# Nanobody changes at the surface of a PqqD family protein

The target is a PqqD family protein from Holophagaceae.

Target sequence: MAGLSLDAFMALVPVQAVACERLEDGRAVLLRPKFTSPRLAWLQKRLPKPHFRVRLDVRGSFIWDAIDGRRTVREVVEAVRAGLGPEAEPVEERAVAFLHHLVSGRFVRLETPTIPAATRILES

Starting nanobody, numbered sequentially rather than by an antibody scheme: QVQLVESGGGLVQAEGSLRLSCLVSGDISPSGTLGWYRQAPGKQREFVARIFLEDLTDYADSVRGRFTISKDNSKKTLYLQMGSLQPEDTAVYYCRLLDFSDYWGQGTQVTVSS

Predicted starting complex, target first:
């Protein structure tokens, strides 16, 4: 999807696509499988250490935690702005870049909203 | 150390086209955001266009549909294709990289005559 606009990206819903562990201080450690191909699933299951471990810093961990599978990218950016305050600025550029990086690395996948934001009030 | 060097500016008649280039040198994070900004005399610097990674783009409303941002990673070059140029587009155009730090080029002058 070459040339995706920022507005289109902002309307999508990020979903965590990997498992996560926590450091003692609460920072996230993302567990990316070393093999993701179904053809290699048998090898992946036999590895003594089946995941690459990617440690997020405090800000990255906050952004990761805001990805709840219901918020759009725009809503995640606003949650980050509210939670991290002025030191997060320029928060839109930084958070969008980070989220896009997570998508490119397959830590996060993107979905279209199941119900438009204007009609989501009855969602449970 | 990162350096950004703009080129391709010049004088062009209204409705004309120009392509700006920005050569990016040094150690560059692949997650950095590249963009173009402009500053007309007596005005604040304003956003023109930006590209996140390879394919996520954003444009100021004033240039949407007329300008196209792109990059060529093999040449380490950011481009801005400017079409349907108007006198209001006259400005110094700056290349920007927002990575861990915020980097700016020295700018290239674009002048659109009526």
């Amino acid at each position: 999807m070459a040339g995706l606009s920022l507005d289109a990206f902002m309307a999508l819903v990020p979903v965590q696509a990997v498992a996560c562990e926590r450091l003692e201080d609460g920072r996230a450690v993302l567990l990316r499988p070393k093999f993701t191909s179904p053809r290699l699933a048998w090898l992946q299951k036999r590895l003594p250490k089946p995941h690459f471990r990617v440690r997020l810093d405090v800000r990255g961990s906050f952004i990761w935690d805001a990805i709840d599978g219901r918020r759009t990218v725009r809503e995640v950016v606003e949650a980050v702005r509210a939670g991290l305050g002025p030191e997060a600025e320029p928060v839109e550029e930084r958070a969008v870049a980070f989220l896009h990086h997570l998508v490119s690395g397959r830590f996060v996948r993107l979905e279209t909203p199941t119900i438009p934001a204007a009609t989501r009030i009855l969602e449970s | 150390q990162v350096q950004l060097v703009e080129s391709g500016g010049g004088l062009v008649q209204a409705e004309g086209s120009l392509r700006l280039s920005c050569l990016v040198s040094g150690d560059i994070s692949p997650s950095g955001t590249l963009g173009w900004y402009r500053q007309a005399p007596g005005k604040q610097r304003e956003f023109v266009a930006r590209i996140f990674l390879e394919d996520l783009t954003d444009y100021a409303d004033s240039v949407r549909g007329r300008f196209t941002i792109s990059k060529d990673n093999s040449k380490k070059t950011l481009y801005l294709q400017m079409g349907s140029l108007q006198p209001e587009d006259t400005a110094v155009y700056y290349c920007r990289l927002l990575d861990f730090s915020d980097y700016w080029g020295q700018g290239t002058q674009v002048t659109v005559s009526s």

All structures and binding outcomes described here come from computation, not from measurement.

## CDR2 and the target's N-terminal segment

The first design carries D55Y in CDR2, and computed binding goes down sharply from the baseline, initially the starting nanobody. The binder's Asp55 forms a backbone-to-backbone hydrogen bond with target Leu4 and also hydrogen-bonds to target His100. The tyrosine variant cannot be placed reliably on the target. A large aromatic ring may be a poor substitute for a short carboxylate between these partners.

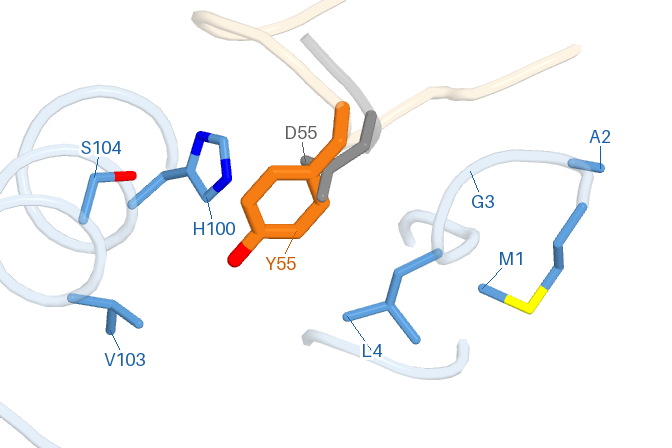
D55Y near target Gly3, Leu4 and His100, with the old side chain in gray, the new one in orange and target residues in blue. These views use one predicted model apiece and draw its polar contacts as dashes; the description keeps to bonds found in a majority of the models.

L56N and D58N, both in CDR2, are together predicted to diminish binding greatly. The binder's Leu56 lies against target Leu4, Ser5, Leu6, Phe9 and His100, while its Asp58 rests on target Leu6. No dependable model of the new complex emerges. A polar amide is plausibly ill suited to the largely hydrophobic site around position 56, but the two changes are not separated.

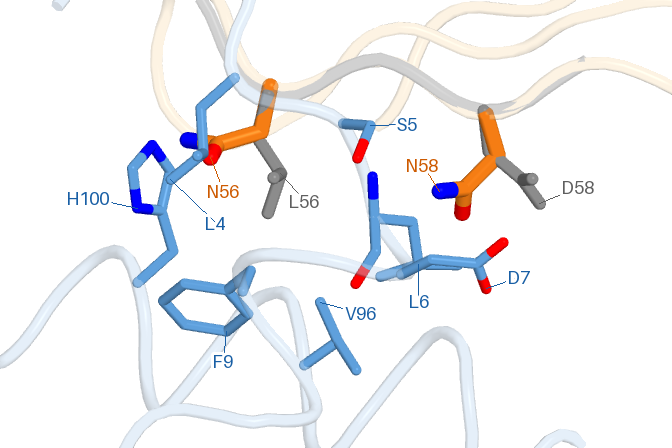
L56N and D58N overlaid on the baseline pose, near target Leu4, Leu6, Phe9 and His100.

With L56V alone, predicted affinity decreases steeply. Valine is hydrophobic like leucine, yet the binding arrangement becomes uncertain. Shorter and branched at its beta carbon, it probably cannot fill the space between target Leu4, Phe9 and His100 as leucine does.

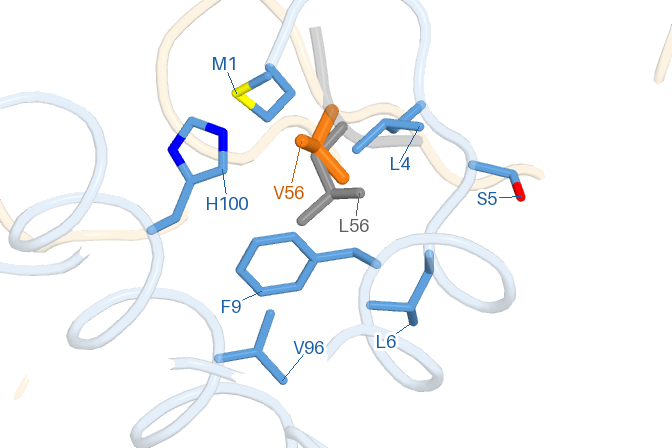
L56V among target Leu4, Leu6, Phe9 and His100.

The predicted effect of D55R is negative. A long cation replaces the short anion that hydrogen-bonds to target His100, and no reliable orientation is found for the nanobody. Either length or charge could be responsible. The starting sequence remains the baseline.

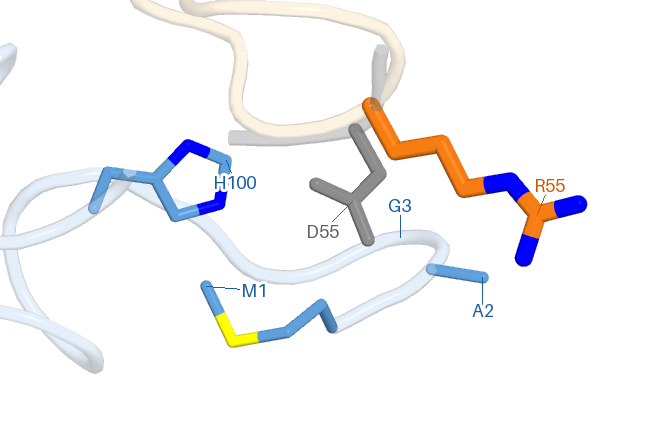
D55R beside target Met1, Ala2, Gly3 and His100.

## The CDR loops along the target helix

S31G, in CDR1, leaves computed binding about level and is not retained. The binder's Ser31 sits against target His101, whereas glycine only grazes His101 and Ala97. The small serine side chain appears to contribute little here.

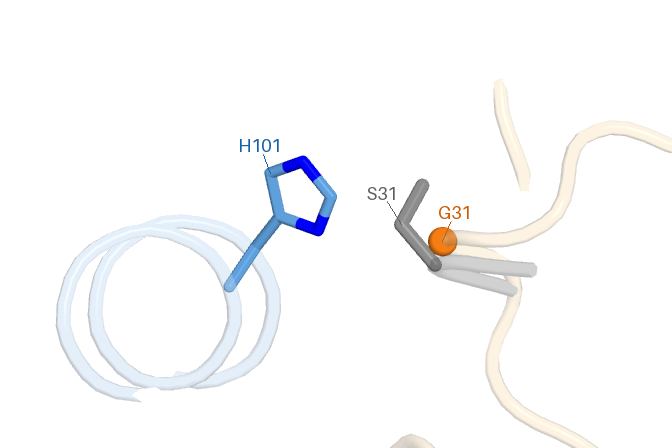
S31G next to target His101.

The next design combines L56F in CDR2 with R96Y in CDR3, and predicted affinity decreases markedly. The baseline has Leu56 in its hydrophobic site and Arg96 in a salt bridge with target Glu93, but the variant's placement is unresolved. Phenylalanine may crowd the site, and tyrosine cannot supply the positive charge. Either could account for the loss.

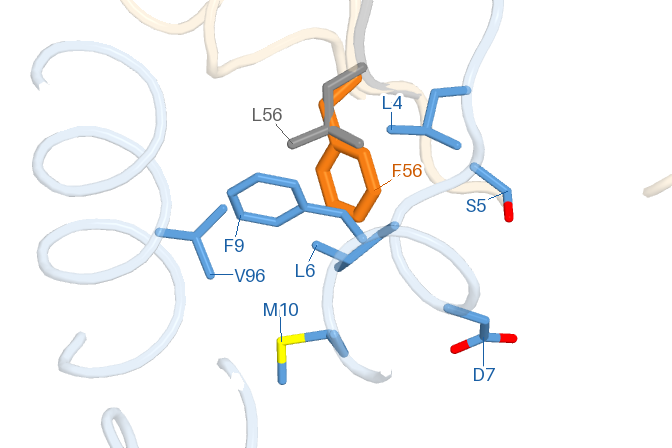
L56F overlaid on the baseline pose, near target Leu4, Leu6, Phe9 and Val96.

F100D, in CDR3, is predicted to boost binding, and this design becomes the baseline. Both the old and the new side chain make only marginal contact with target Arg94, and the binder's Leu98 loses its contact with that arginine. The contacts therefore do not explain the gain. A carboxylate may suit the positive surroundings better than a phenyl ring, although no salt bridge appears.

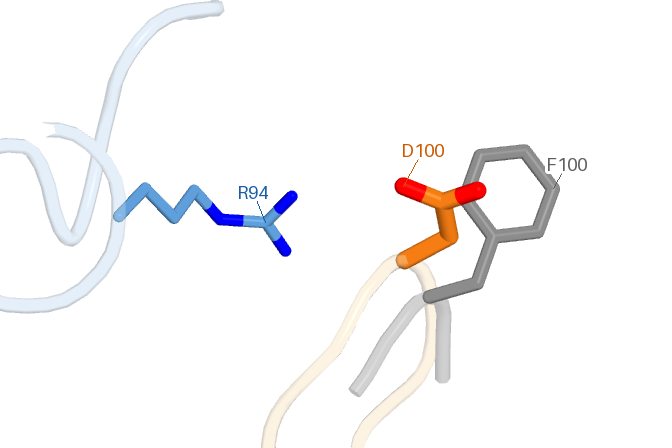
F100D in the binder, near target Arg94.

When R50K and L53F are made together in CDR2, computed binding goes down. The binder's Arg50 forms salt bridges with target Glu92 and Glu93, while lysine keeps only the one with Glu93. Phe53 retains leucine's contacts with target His100 and His101, reaches Ser104 and adds a backbone hydrogen bond to His100. Losing arginine's broad, two-partner charged group may outweigh these additions, though neither change is tested alone.

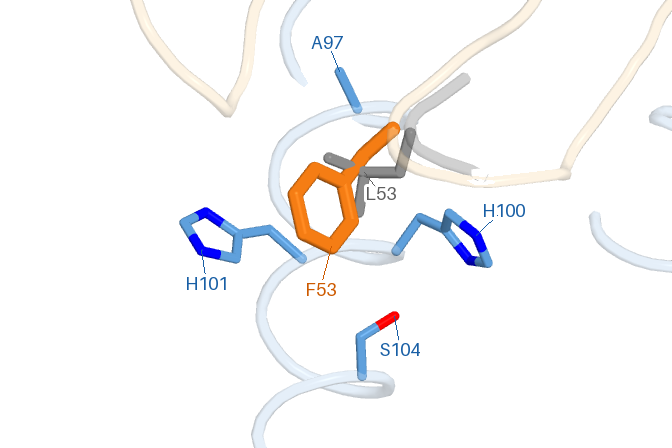
L53F beside target Ala97, His100, His101 and Ser104.

For T33V in CDR1 with L53S in CDR2, the predicted effect is positive, and both changes enter the baseline. Valine, like threonine before it, just brushes target Glu93 and Ala97. Ser53 gives up leucine's contact with target His101 but stays against His100 and hydrogen-bonds to it. Elsewhere, the binder's Leu98 regains target Arg94, and its Leu56 loses target Ser5 and Leu6. A small hydroxyl is a reasonable partner for histidine, but the credit belongs to the pair.

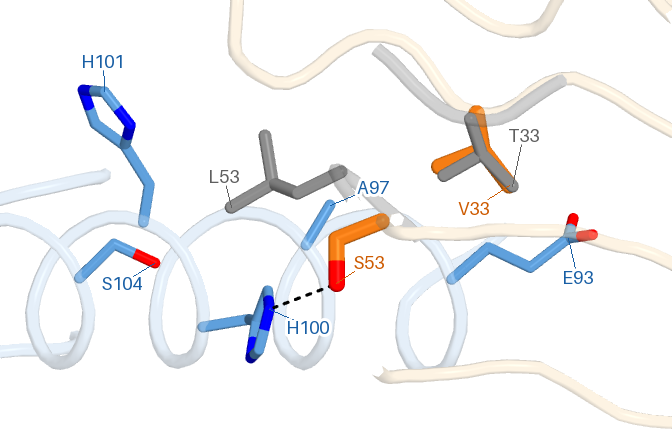
L53S and T33V with target Glu93, Ala97, His100 and His101.

## CDR2 between the helix and the N-terminal segment

Predicted affinity decreases with D55G. In the current baseline, Asp55 retains its backbone hydrogen bond to target Leu4. Glycine loses that bond and only skims target Gly3, Leu4 and His100. The binder's Ser53 also parts from target His100, while its Glu54 comes into contact with it. Since a backbone bond disappears on removal of a side chain, aspartate may help hold the loop in shape, a role that tyrosine and arginine might also fill poorly.

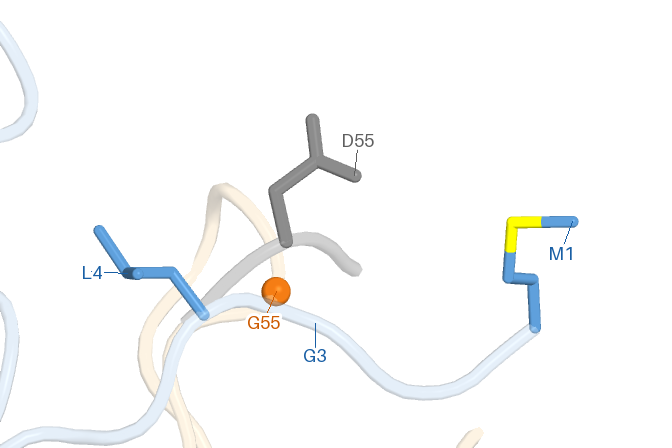
D55G near target Met1, Gly3 and Leu4.

Pairing F52I in CDR2 with R96T in CDR3 has a strongly negative predicted effect. The binder's Phe52 spans target Leu6, Glu93, Val96 and Ala97, linking the N-terminal segment to the helix. The design removes both this ring and the Arg96 salt bridge to target Glu93, and yields no trustworthy complex. The share of each change is unknown.

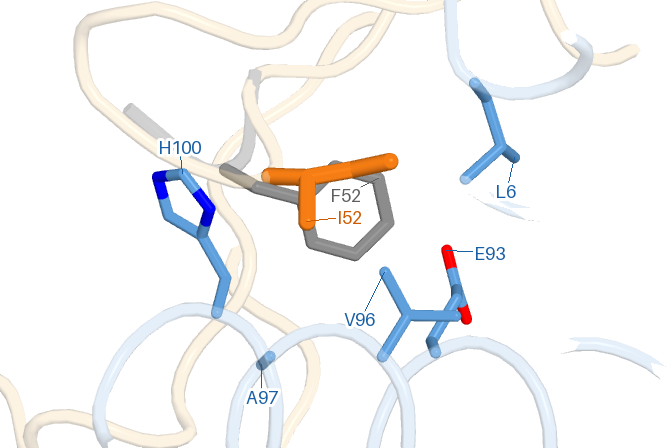
F52I overlaid on the baseline pose, among target Leu6, Glu93, Val96 and Ala97.

F52M on its own is predicted to diminish binding. Methionine touches the same target residues as phenylalanine, and the binder's Leu56 recovers target Leu6. However, its Arg50 loses the salt bridge to target Glu92, and its Thr57 loses the backbone hydrogen bonds to target Leu4 and Leu6. The rigid ring may set a spacing for these polar interactions that a flexible chain does not maintain.

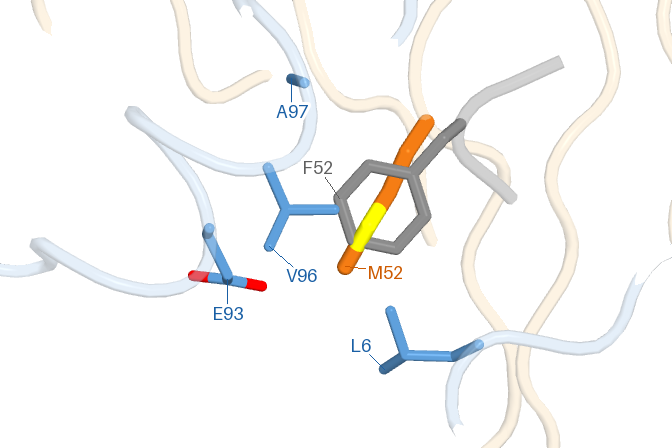
M52, from the change F52M, with target Leu6, Glu93, Val96 and Ala97.

Computed binding goes down a long way with L56G. Glycine offers no side chain to replace leucine's contacts with target Leu4, Phe9 and His100, and the nanobody's position is left in doubt. As with valine, an underfilled site is a likely cause.

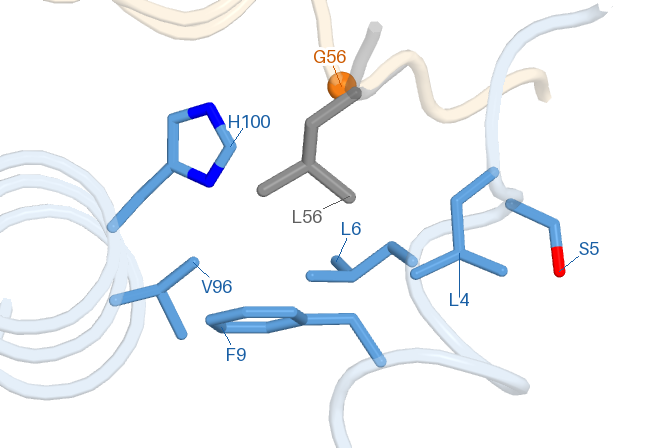
L56G overlaid on the baseline pose, near target Leu4, Phe9 and His100.

A design with L56I and the reversion D100F shows a large decrease in predicted affinity. Isoleucine keeps target Phe9 and His100 but trades Leu4 for Leu6. The binder's Phe100, like the aspartate it replaces, is only at the fringe of target Arg94. The reversion undoes an earlier gain, so isoleucine cannot take all the blame, but its beta branch may fit poorly, as suggested for valine.

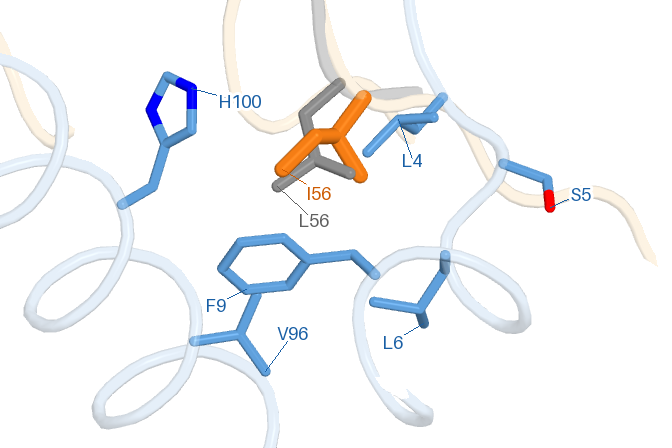
L56I among target Leu4, Leu6, Phe9 and His100.

D58V is predicted to diminish binding substantially. Valine keeps aspartate's contact with target Leu6 and adds Phe9, but the nanobody shifts on the target. The binder's Ser31 gains target His101, its framework Phe47 meets target Leu6, and its Phe52 backbone hydrogen-bonds to target His100. Meanwhile, its Arg50 loses both salt bridges, to target Glu92 and Glu93. The new hydrophobic contacts seem to come at the expense of more valuable charge pairing. The baseline still carries only F100D, T33V and L53S.

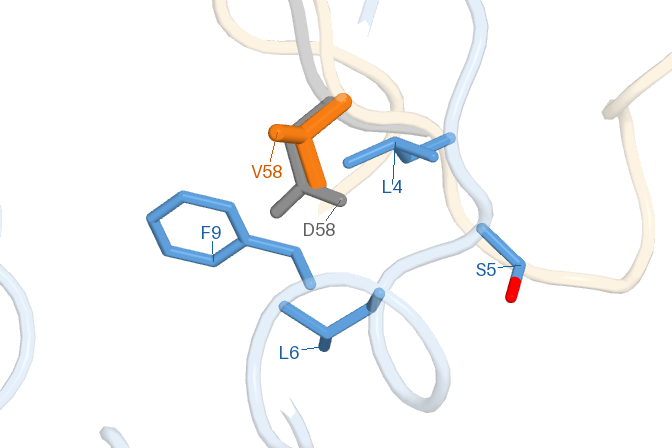
D58V near target Leu4, Ser5, Leu6 and Phe9, with the baseline binder overlaid on the new pose.

## CDR1 and the neighboring loops

With S31I, computed binding goes up, and the change is carried forward. In the preceding baseline, Ser31 only lightly touches target Ala97, Phe98 and His101. Isoleucine settles against Ala97 and His101, while the binder's Ser53 loses its close packing with target His100. A larger hydrophobic side chain probably covers helix surface that serine and glycine both leave largely open.

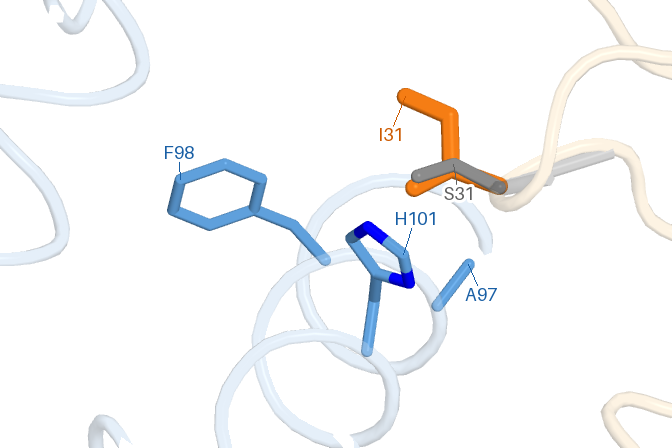
S31I beside target Ala97, Phe98 and His101.

The predicted effect of D58V together with L98Y in CDR3 is severely negative. Val58 again adds target Phe9 to its Leu6 contact. The binder's Leu98 lies along target Pro90, Glu93 and Arg94, whereas tyrosine contacts Arg94 and Ala97. The nanobody moves, bringing its Val33 against target Ala97 and His100 and giving Ile31 a backbone hydrogen bond to His100. The binder's Pro30 loses target His101, Ile31 loses Ala97, and Arg50 loses its bridge to Glu92. Because D58V alone also displaces the nanobody, the influence of tyrosine remains unclear.

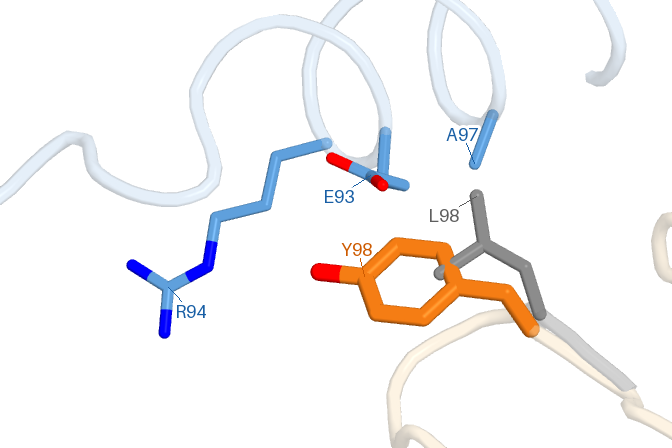
L98Y near target Glu93, Arg94 and Ala97, with the baseline binder overlaid on the new pose.

G32I, in CDR1, makes essentially no difference to predicted affinity and is not adopted. Glycine has no consistent target contact, and isoleucine only grazes target Ala97. The binder's Ile31 gains target Phe98, its Val33 gains Glu93, and its Asp100 makes a backbone hydrogen bond to Arg94, while its Pro30 loses His101. The added side chain appears to rearrange nearby contacts without net benefit.

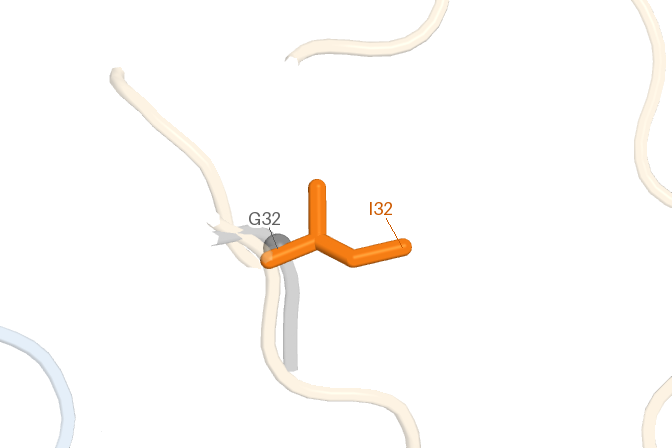
G32I, with no target residue close enough to be drawn.

D55N combined with L56P sends computed binding far down. The baseline residues provide the backbone bond to target Leu4 and the contacts with target Leu4, Phe9 and His100, but the variant has no well-defined placement. Proline constrains the backbone and lacks leucine's reach, so it could disturb both. Whether asparagine alone is tolerated is not established.

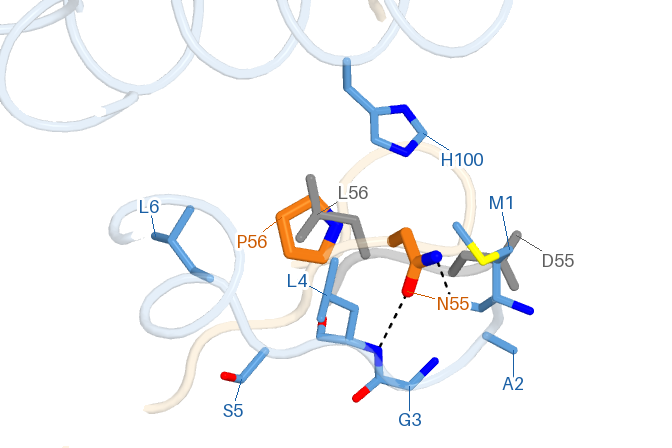
L56P and D55N near target Gly3, Leu4, Leu6 and His100.

## The interface as a whole

The best design carries S31I, T33V, L53S and F100D. Its predicted affinity is greatly increased over the starting nanobody, and the modelled interface is moderately confident.

Final sequence: QVQLVESGGGLVQAEGSLRLSCLVSGDISPIGVLGWYRQAPGKQREFVARIFSEDLTDYADSVRGRFTISKDNSKKTLYLQMGSLQPEDTAVYYCRLLDDSDYWGQGTQVTVSS

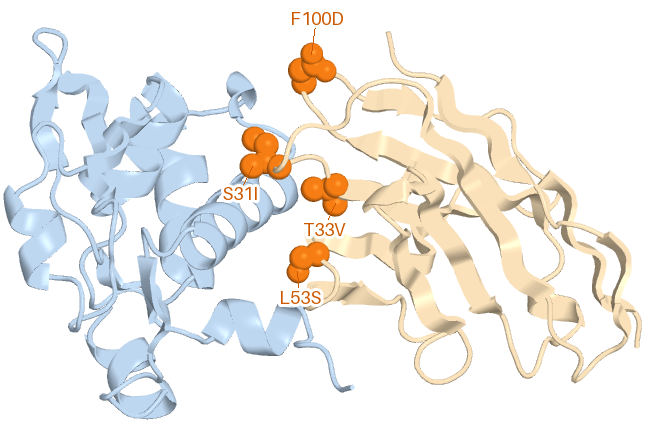
The final complex, with the target in pale blue, the binder in pale orange and side chains that differ from the start as orange spheres.

The predictions favor a binder that joins the target's N-terminal segment to the helix bearing Glu92 through His101. CDR2 carries much of this interface. Binder position 56 favors leucine against target Leu4, Phe9 and His100, and every design replacing it is predicted to bind far more weakly. Position 52 favors phenylalanine over methionine across target Leu6, Val96 and Ala97. The backbones of the binder's Asp55 and Thr57 hydrogen-bond to the N-terminal segment, and aspartate is preferred to tyrosine, arginine or glycine at 55.

The target's Glu92 and Glu93 are met by arginines at binder positions 50 and 96, although these are only ever changed alongside other residues. Near target Ala97 and His101, the predictions favor a hydrophobic isoleucine at binder position 31. Serine at 53, hydrogen-bonded to target His100, is favored as a pair with valine at 33. Near target Arg94, the binder keeps Leu98 and a backbone hydrogen bond from Asp99, and aspartate is preferred to phenylalanine at 100.

The predictions argue against shrinking the side chain at binder position 56, loosening CDR2 with glycine or placing valine at 58. In these models, added contacts do not pay off when the salt bridges to the target's glutamates are lost in exchange.